Tuning a minibinder against a GHKL domain-containing protein

The target is a GHKL domain-containing protein from Flavonifractor plautii, or possibly one domain of it. Its site spans helices and neighboring strands, mixing nonpolar side chains with acidic and basic ones.

Target sequence: MFAFQFAKIIVPYQYPNELIDGGEFLNQLLYEECTELESEGFLVKQIPMFNSGYFCRLHIGDIRRSFDNIFSNLRKYADPKIPIVITEKEQQNQICVMIENYKSKQPLKTASHKIGLMTIQTLVEQNGGSVNIEHDITKFSIEILLPVMQVPDCNSDI

The starting binder, a 65-residue design with three helices: SVDALMRGARGNPEKSRIFARFILARTRMLDTIERAQESGLDPRKNPRVRRQAATVRALARRLLQ

The two are predicted to dock like this:
Amino acid sequence: MFAFQFAKIIVPYQYPNELIDGGEFLNQLLYEECTELESEGFLVKQIPMFNSGYFCRLHIGDIRRSFDNIFSNLRKYADPKIPIVITEKEQQNQICVMIENYKSKQPLKTASHKIGLMTIQTLVEQNGGSVNIEHDITKFSIEILLPVMQVPDCNSDI
Amino acid sequence: SVDALMRGARGNPEKSRIFARFILARTRMLDTIERAQESGLDPRKNPRVRRQAATVRALARRLLQ
Repeated sequence: MFAFQFAKIIVPYQYPNELIDGGEFLNQLLYEECTELESEGFLVKQIPMFNSGYFCRLHIGDIRRSFDNIFSNLRKYADPKIPIVITEKEQQNQICVMIENYKSKQPLKTASHKIGLMTIQTLVEQNGGSVNIEHDITKFSIEILLPVMQVPDCNSDI
Repeated sequence: SVDALMRGARGNPEKSRIFARFILARTRMLDTIERAQESGLDPRKNPRVRRQAATVRALARRLLQ
């Protein structure tokens, strides 16, 4: 496998969205994000994991950026002494990730949360998903819902 | 192609996990390429792109096994 195969791999990925196993994708994305966060001294509790077979049509870059923004906010605002809780749920027509943290007692005063949350919402909604945010004085919760597509064999007659 | 790798992983949980790693790594590489191009630099000579491409290549090779 020489330069020919290398060139095929590095050629920019052609838009539009890809049909992928959304459960396996989110499992890997969350694993990568949580591993990085734990290396920085945060506590993370992630249970349960998604099963295979939940296919989603996603712009991978948008969803990755959405979760990068979510985890950036965790670094800025979460209390590192209390576990961040990640809940994963599978339904017939959607998969759901809920991420819940306790707020830092002395939160960092950084760039606006609202712009970051709007960016997350915009990117998720452009992919047919939705974002639910709940918070009070002690806790913050963000829920990402992504639609699950019908059987991926719609092009099987090719 | 990416579609061929995805189809080859379908129905195989281990390959589906490797594919998820592959597509995420590829997305990060493409972001780095885009930033290099926006800066007027040749992405093929960018050390970070080269490192990311090696990771992407290794994951693709595992998918083909």

None of these binders has been made or tested, so every structure and binding effect is a prediction. Each mutant is built from the current lead, the best design so far, and compared with it. Swaps are always in the binder.

1. R21->S with T27->W: keep or toss, binding-wise? Result: Toss; predicted binding worsens. Both positions lie in helix 2, where R21 rests against target Q28 and T27 against target R64. The mutant has no reliable docked position. Serine may be too short, or tryptophan too bulky, but the two effects cannot be separated.

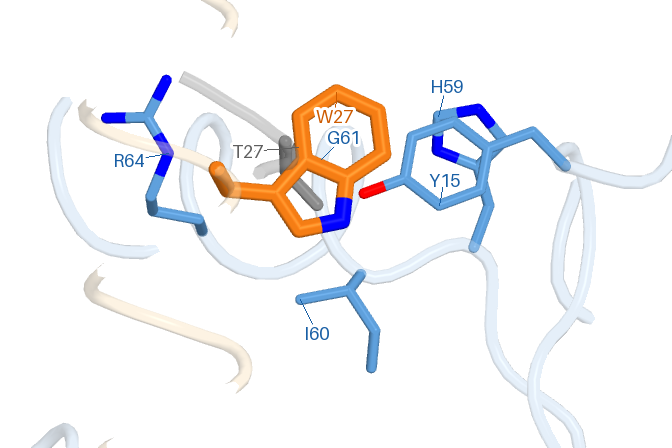
T27->W near target I60, G61 and R64, with the old side chain gray, the new one orange and target residues blue. These views use one predicted model apiece and draw its polar contacts as dashes; only those that persist from model to model count as bonds in the text.

2. What does R26->A do to the strength of the complex? Result: It weakens it greatly, by prediction. R26, in helix 2, hydrogen-bonds to the backbone of target V11 and leans on target Y13. Alanine lacks both the reach and a side-chain donor, which may be why the mutant cannot be placed with confidence.

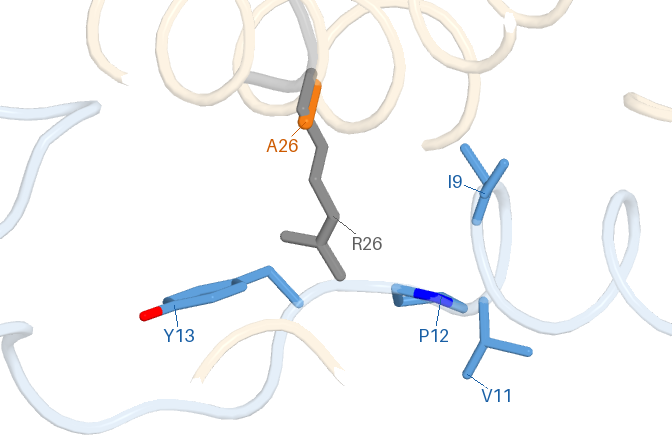
R26->A laid onto the earlier design's pose, near target V11 and Y13.

3. Does the L24->F mutant bind the target more tightly than the current lead does? Result: No, far less tightly in the model. L24 sits mid-helix 2, nestled among target F25, Q28, L29 and R64. With phenylalanine, no convincing arrangement emerges. Both side chains are hydrophobic, so the likely problem is shape: a broad, rigid ring in a space that suits leucine.

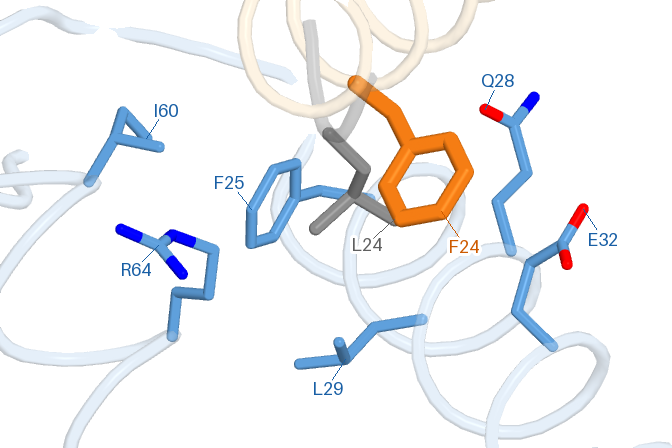
L24->F among target F25, Q28, L29 and R64.

4. Would the mutant with D31->N and A60->Q bind more weakly than the current lead, or more strongly? Result: Much more weakly, the prediction says. D31 in helix 2 forms a salt bridge with target R64, while A60 in helix 3 has no lasting target contact. The mutant's placement is uncertain. Losing the negative charge is a plausible cause, though A60->Q could also contribute.

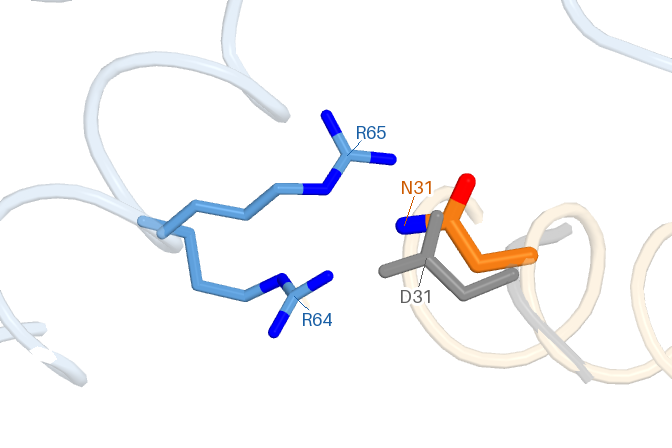
D31->N laid onto the earlier design's pose, near target R64 and R65.

5. Could R10->K weaken the interaction with the target? Result: Unlikely; it is expected to stay similar. R10, in the loop after helix 1, lies against target F55. Lysine only grazes F55 and target V151 through C154, while binder F19 picks up target I20. One long, positive side chain apparently serves about as well as the other, and the current lead stays.

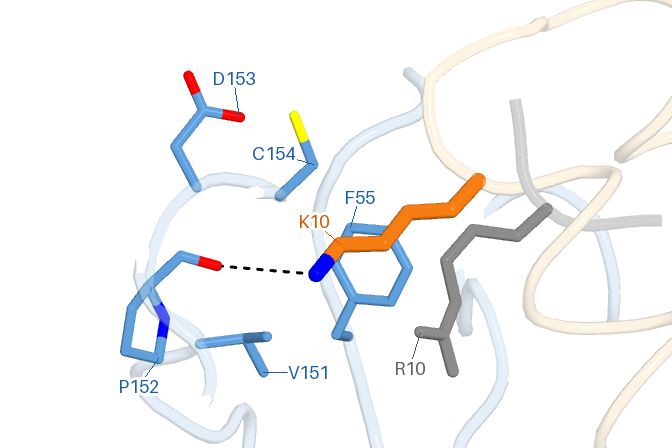
R10->K beside target F55 and V151 through C154.

6. R10->E: keep or toss? Result: Toss; modelled binding worsens sharply. The loop residue that lay on target F55 now has its charge reversed, and the mutant finds no dependable fit. A carboxylate is a poor partner for an aromatic face, and nearby target D153 may repel it.

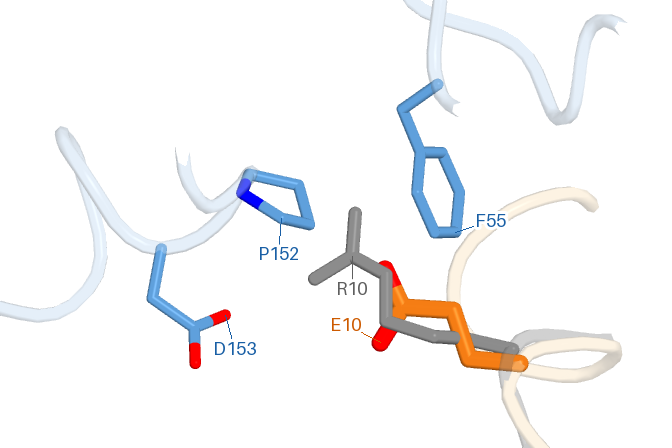
R10->E laid onto the earlier design's pose, near target F55, P152 and D153.

7. What does R28->K do to the strength of the complex? Result: Nothing notable is predicted. R28 in helix 2 makes a salt bridge with target E32 and touches target R64, despite their like charges. Lysine preserves the bridge and the touch without the close approach of charges. Either basic residue seems adequate, so arginine remains.

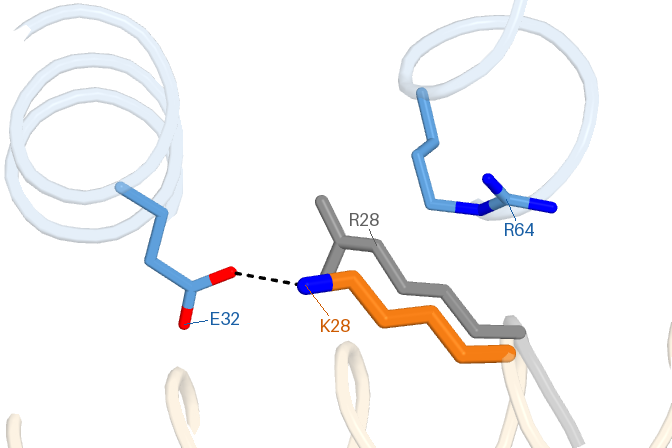
R28->K with target E32 and R64.

8. Does the D3->Y mutant bind more tightly than the current lead? Result: No, it is computed to bind less tightly. D3, early in helix 1, sits near another acid, target E18. Tyrosine removes that like-charge pairing, yet the docking becomes doubtful. The contacts do not explain the loss.

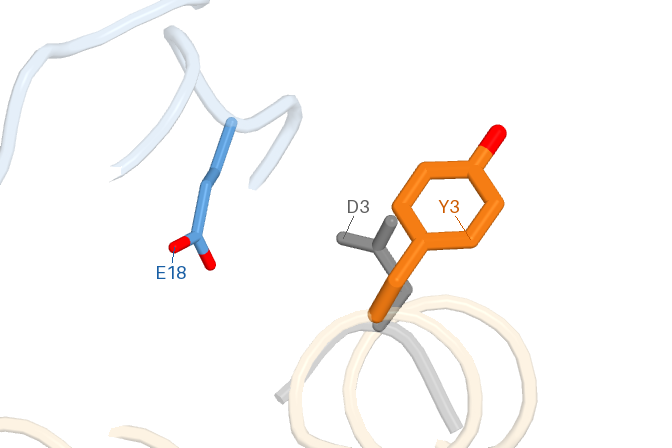
D3->Y near target E18.

9. Would the mutant with D3->E and R57->L bind more weakly, or more strongly? Result: More strongly, by prediction, and it becomes the current lead. E3 in helix 1 is still close to target E18. In helix 3, R57 touched target I9, whereas L57 has no consistent partner. Binder R28 also loses its close like-charge approach to target R64. That relief might help, but neither swap can be credited alone.

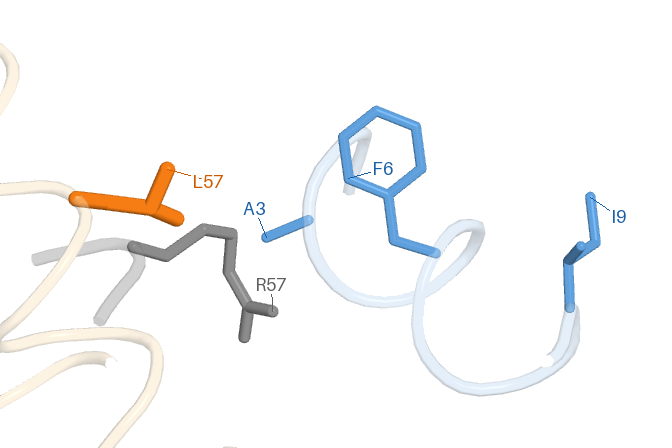
R57->L near target A3, F6 and I9.

10. Could A20->V weaken the interaction? Result: Yes, the model suggests it does. A20 in helix 2 tucks against target Q28. Valine also reaches target I20, E24 and F25, but binder M6, S16 and I23 lose their contacts with those same residues, respectively. The branched side chain seems to prop the surfaces apart, gaining contacts at its neighbors' expense.

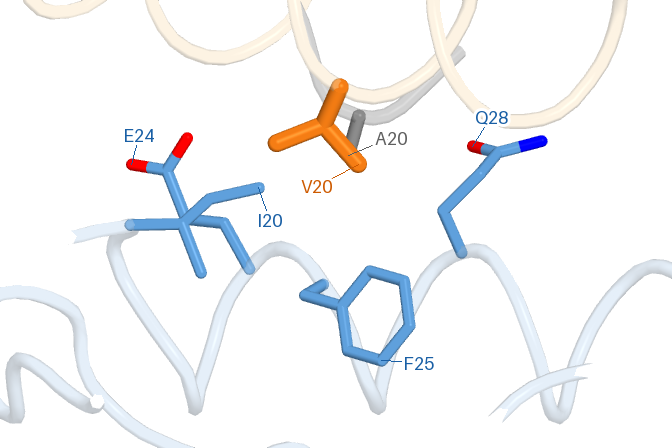
A20->V among target I20, E24, F25 and Q28.

11. R26->I: keep or toss? Result: Toss; predicted binding falls steeply. In the current lead, this helix 2 arginine still lies against target Y13. Isoleucine, like alanine before it, leaves the binder without a trustworthy placement. Nonpolar bulk is apparently no substitute for arginine's length or charged tip.

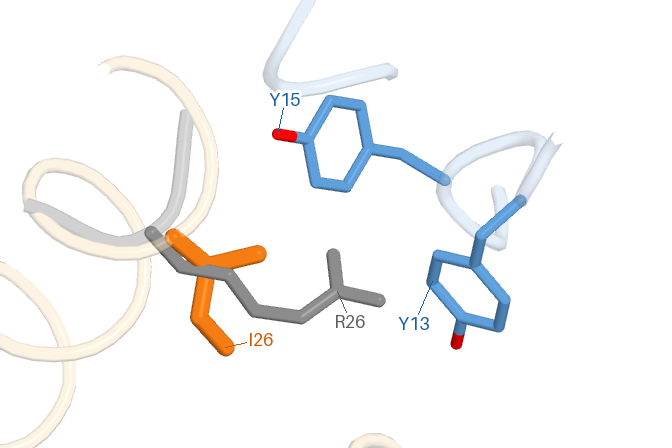
R26->I laid onto the earlier design's pose, near target Y13 and Y15.

12. What does A20->S do to the strength of the complex? Result: It weakens it in the model. Serine adds only a hydroxyl to the helix 2 methyl that meets target Q28, yet the fit becomes uncertain. Taken with valine, this suggests a tight spot that tolerates neither extra bulk nor a polar group.

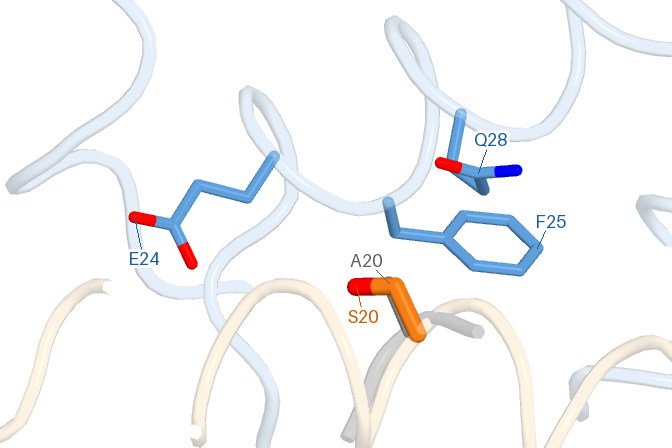
A20->S near target E24, F25 and Q28.

13. Does the R10->I mutant bind more tightly than the current lead? Result: Yes, it is predicted to, and it takes over as the current lead. By now the loop's R10 only brushes target E18, L19 and F55; isoleucine settles against F55. The binder shifts: its R7 meets target L19, though near the like-charged target R57, its F19 gains target I20, and its V2 leaves target Y13. This patch seems to prefer a compact hydrophobic group, accept a long positive one and resist an acid.

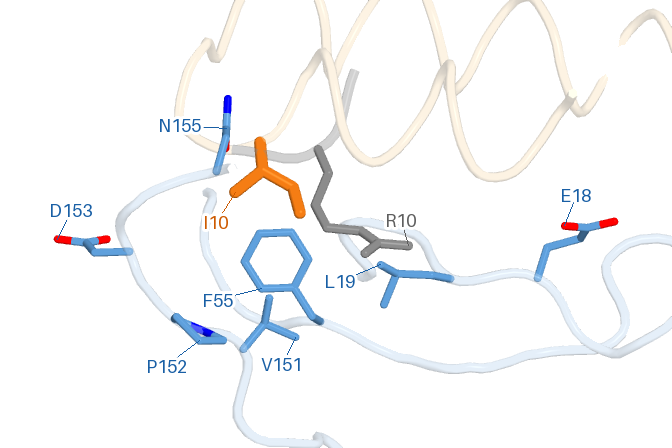
R10->I near target E18, L19 and F55.

14. Would the R21->A mutant bind more weakly, or more strongly? Result: More weakly, according to the model. Alanine still touches target Q28 from helix 2, and binder V56 gains target I9. However, binder M6 loses target I20, and binder R7 moves away from target L19 and R57. The long side chain may help hold the binder at an angle that keeps helix 1 engaged.

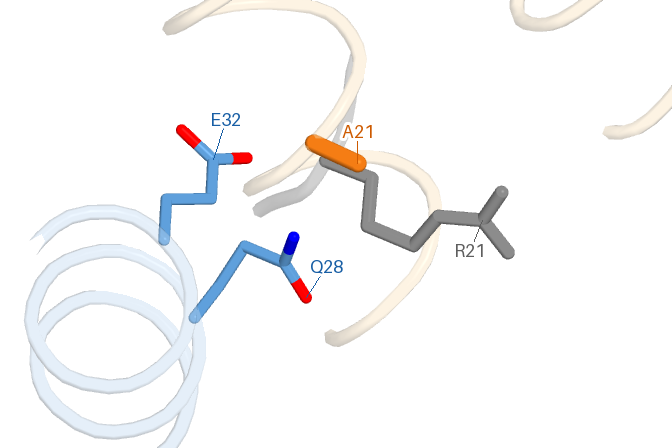
R21->A near target Q28 and E32.

15. Could T27->S weaken the interaction? Result: Unlikely; it is expected to strengthen it, and this mutant is the new current lead. T27 in helix 2 touches target I60 and hydrogen-bonds to target R64. Serine keeps the bond and gives up the I60 contact, while binder A53 gains target F2. The hydroxyl appears to be the useful part, and dropping the methyl may let the helix seat more comfortably.

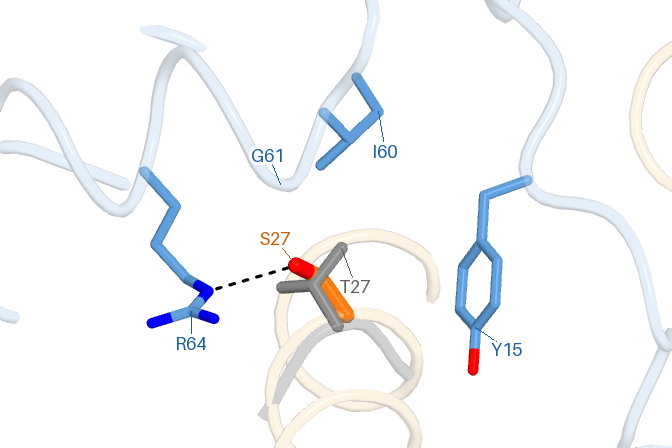
T27->S near target I60, G61 and R64.

16. R44->I with L57->W: keep or toss? Result: Either, as predicted binding is about the same; the current lead stays. At loop position 44, isoleucine touches target F6 just as arginine did. In helix 3, L57 skims target Q5, and tryptophan finds no stable partner. The added hydrophobic surface seems to buy no new packing.

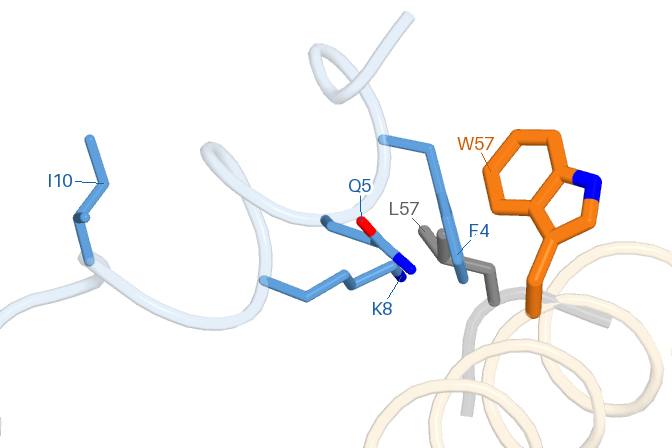
L57->W near target F4, Q5, K8 and I10.

17. What does R21->K do to the strength of the complex? Result: Nothing notable in the model, so arginine is retained. Lysine rests on target Q28 from helix 2, as arginine does. Since alanine fares worse, length or positive charge probably matters more here than the exact end group.

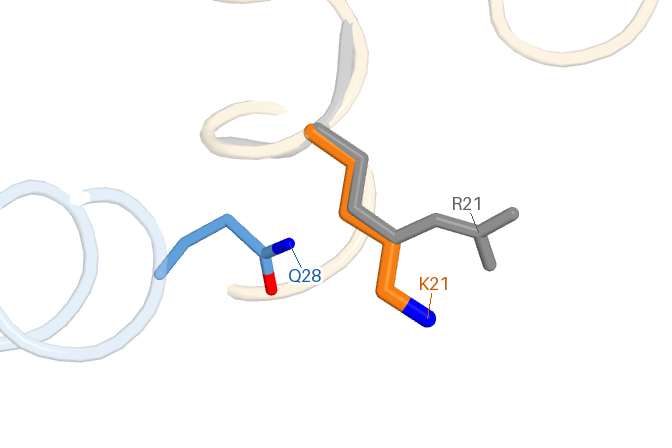
R21->K beside target Q28.

18. Does the A36->V mutant bind more tightly than the current lead? Result: No, about as tightly by prediction, and the swap is not carried forward. Neither residue makes a sustained target contact from this spot late in helix 2, so the extra bulk probably has nothing to act on.

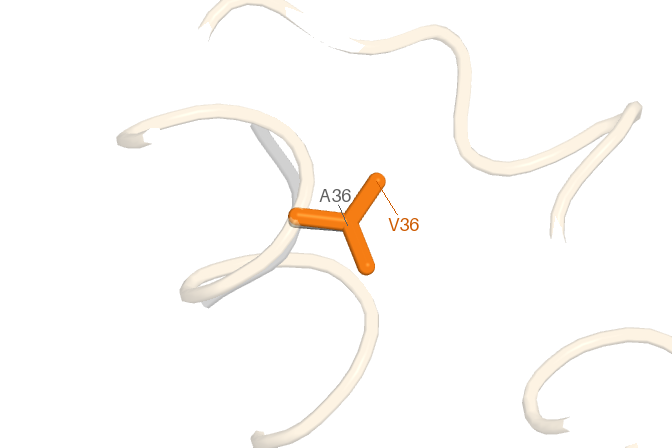
A36->V, with no target residue close enough to be drawn.

19. Would the M6->A mutant bind more weakly, or more strongly? Result: More strongly, the model indicates, and it becomes the current lead. M6 in helix 1 covers target L19, I20 and F55; alanine just brushes L19. Binder I10 now reaches L19, and binder R28 adds a salt bridge with target D68, although binder A53 loses target F2. Removing methionine may give I10 room to settle onto the patch.

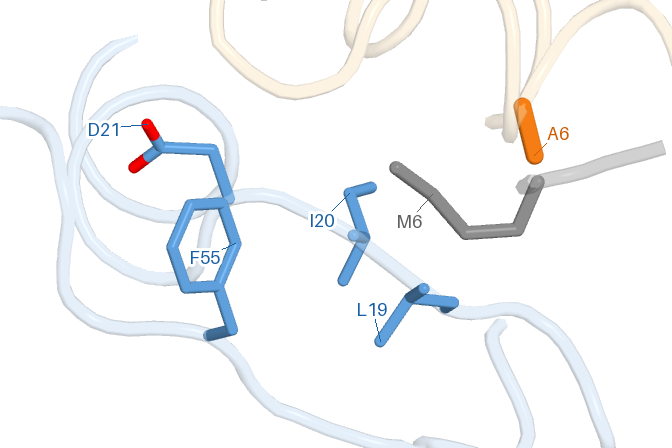
M6->A near target L19, I20 and F55.

The best design overall carries D3->E, M6->A, R10->I, T27->S and R57->L. It is predicted to bind far better than the starting design, with a confidently modelled interface.

Final sequence: SVEALARGAIGNPEKSRIFARFILARSRMLDTIERAQESGLDPRKNPRVRRQAATVLALARRLLQ

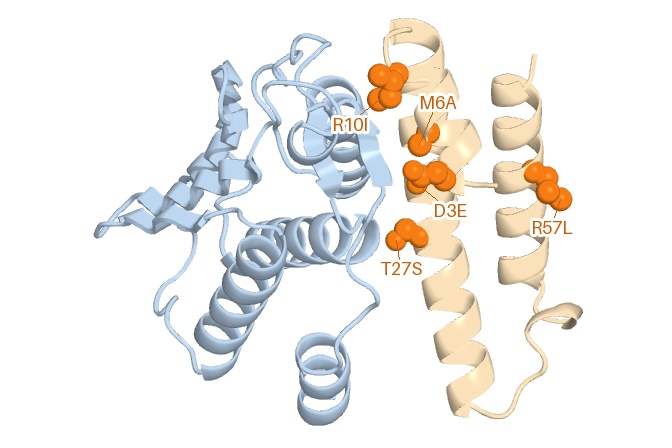
The whole final complex, with the target pale blue, the binder pale orange and side chains that differ from the start as orange spheres.

So what does this target want? The predictions favor an interface carried by binder helix 2 and the loop before it. They favor isoleucine at binder position 10, over target L19, I20 and F55, with a small residue at binder position 6. Along helix 2, they favor alanine at 20 and a long basic side chain at 21, both against target Q28, and leucine at 24 among target F25, Q28, L29 and R64. Binder F19 and I23 extend the nonpolar face, and binder S16 and R17 meet target E24, though none of these is varied.

Further along, the favored binder keeps arginine at 26, although it makes no steady contact in the final model. It has serine at 27 to hydrogen-bond with target R64, a positive residue at 28 for target E32 and D68, and probably an acid at 31 for target R64 and R65.

In the binder, the predictions argue against an acid at 10, valine or serine at 20, alanine at 21, a phenylalanine ring at 24, alanine or isoleucine at 26, and tyrosine at 3. Fit appears to count for more than size: a smaller side chain can be the better one when it lets its neighbors settle.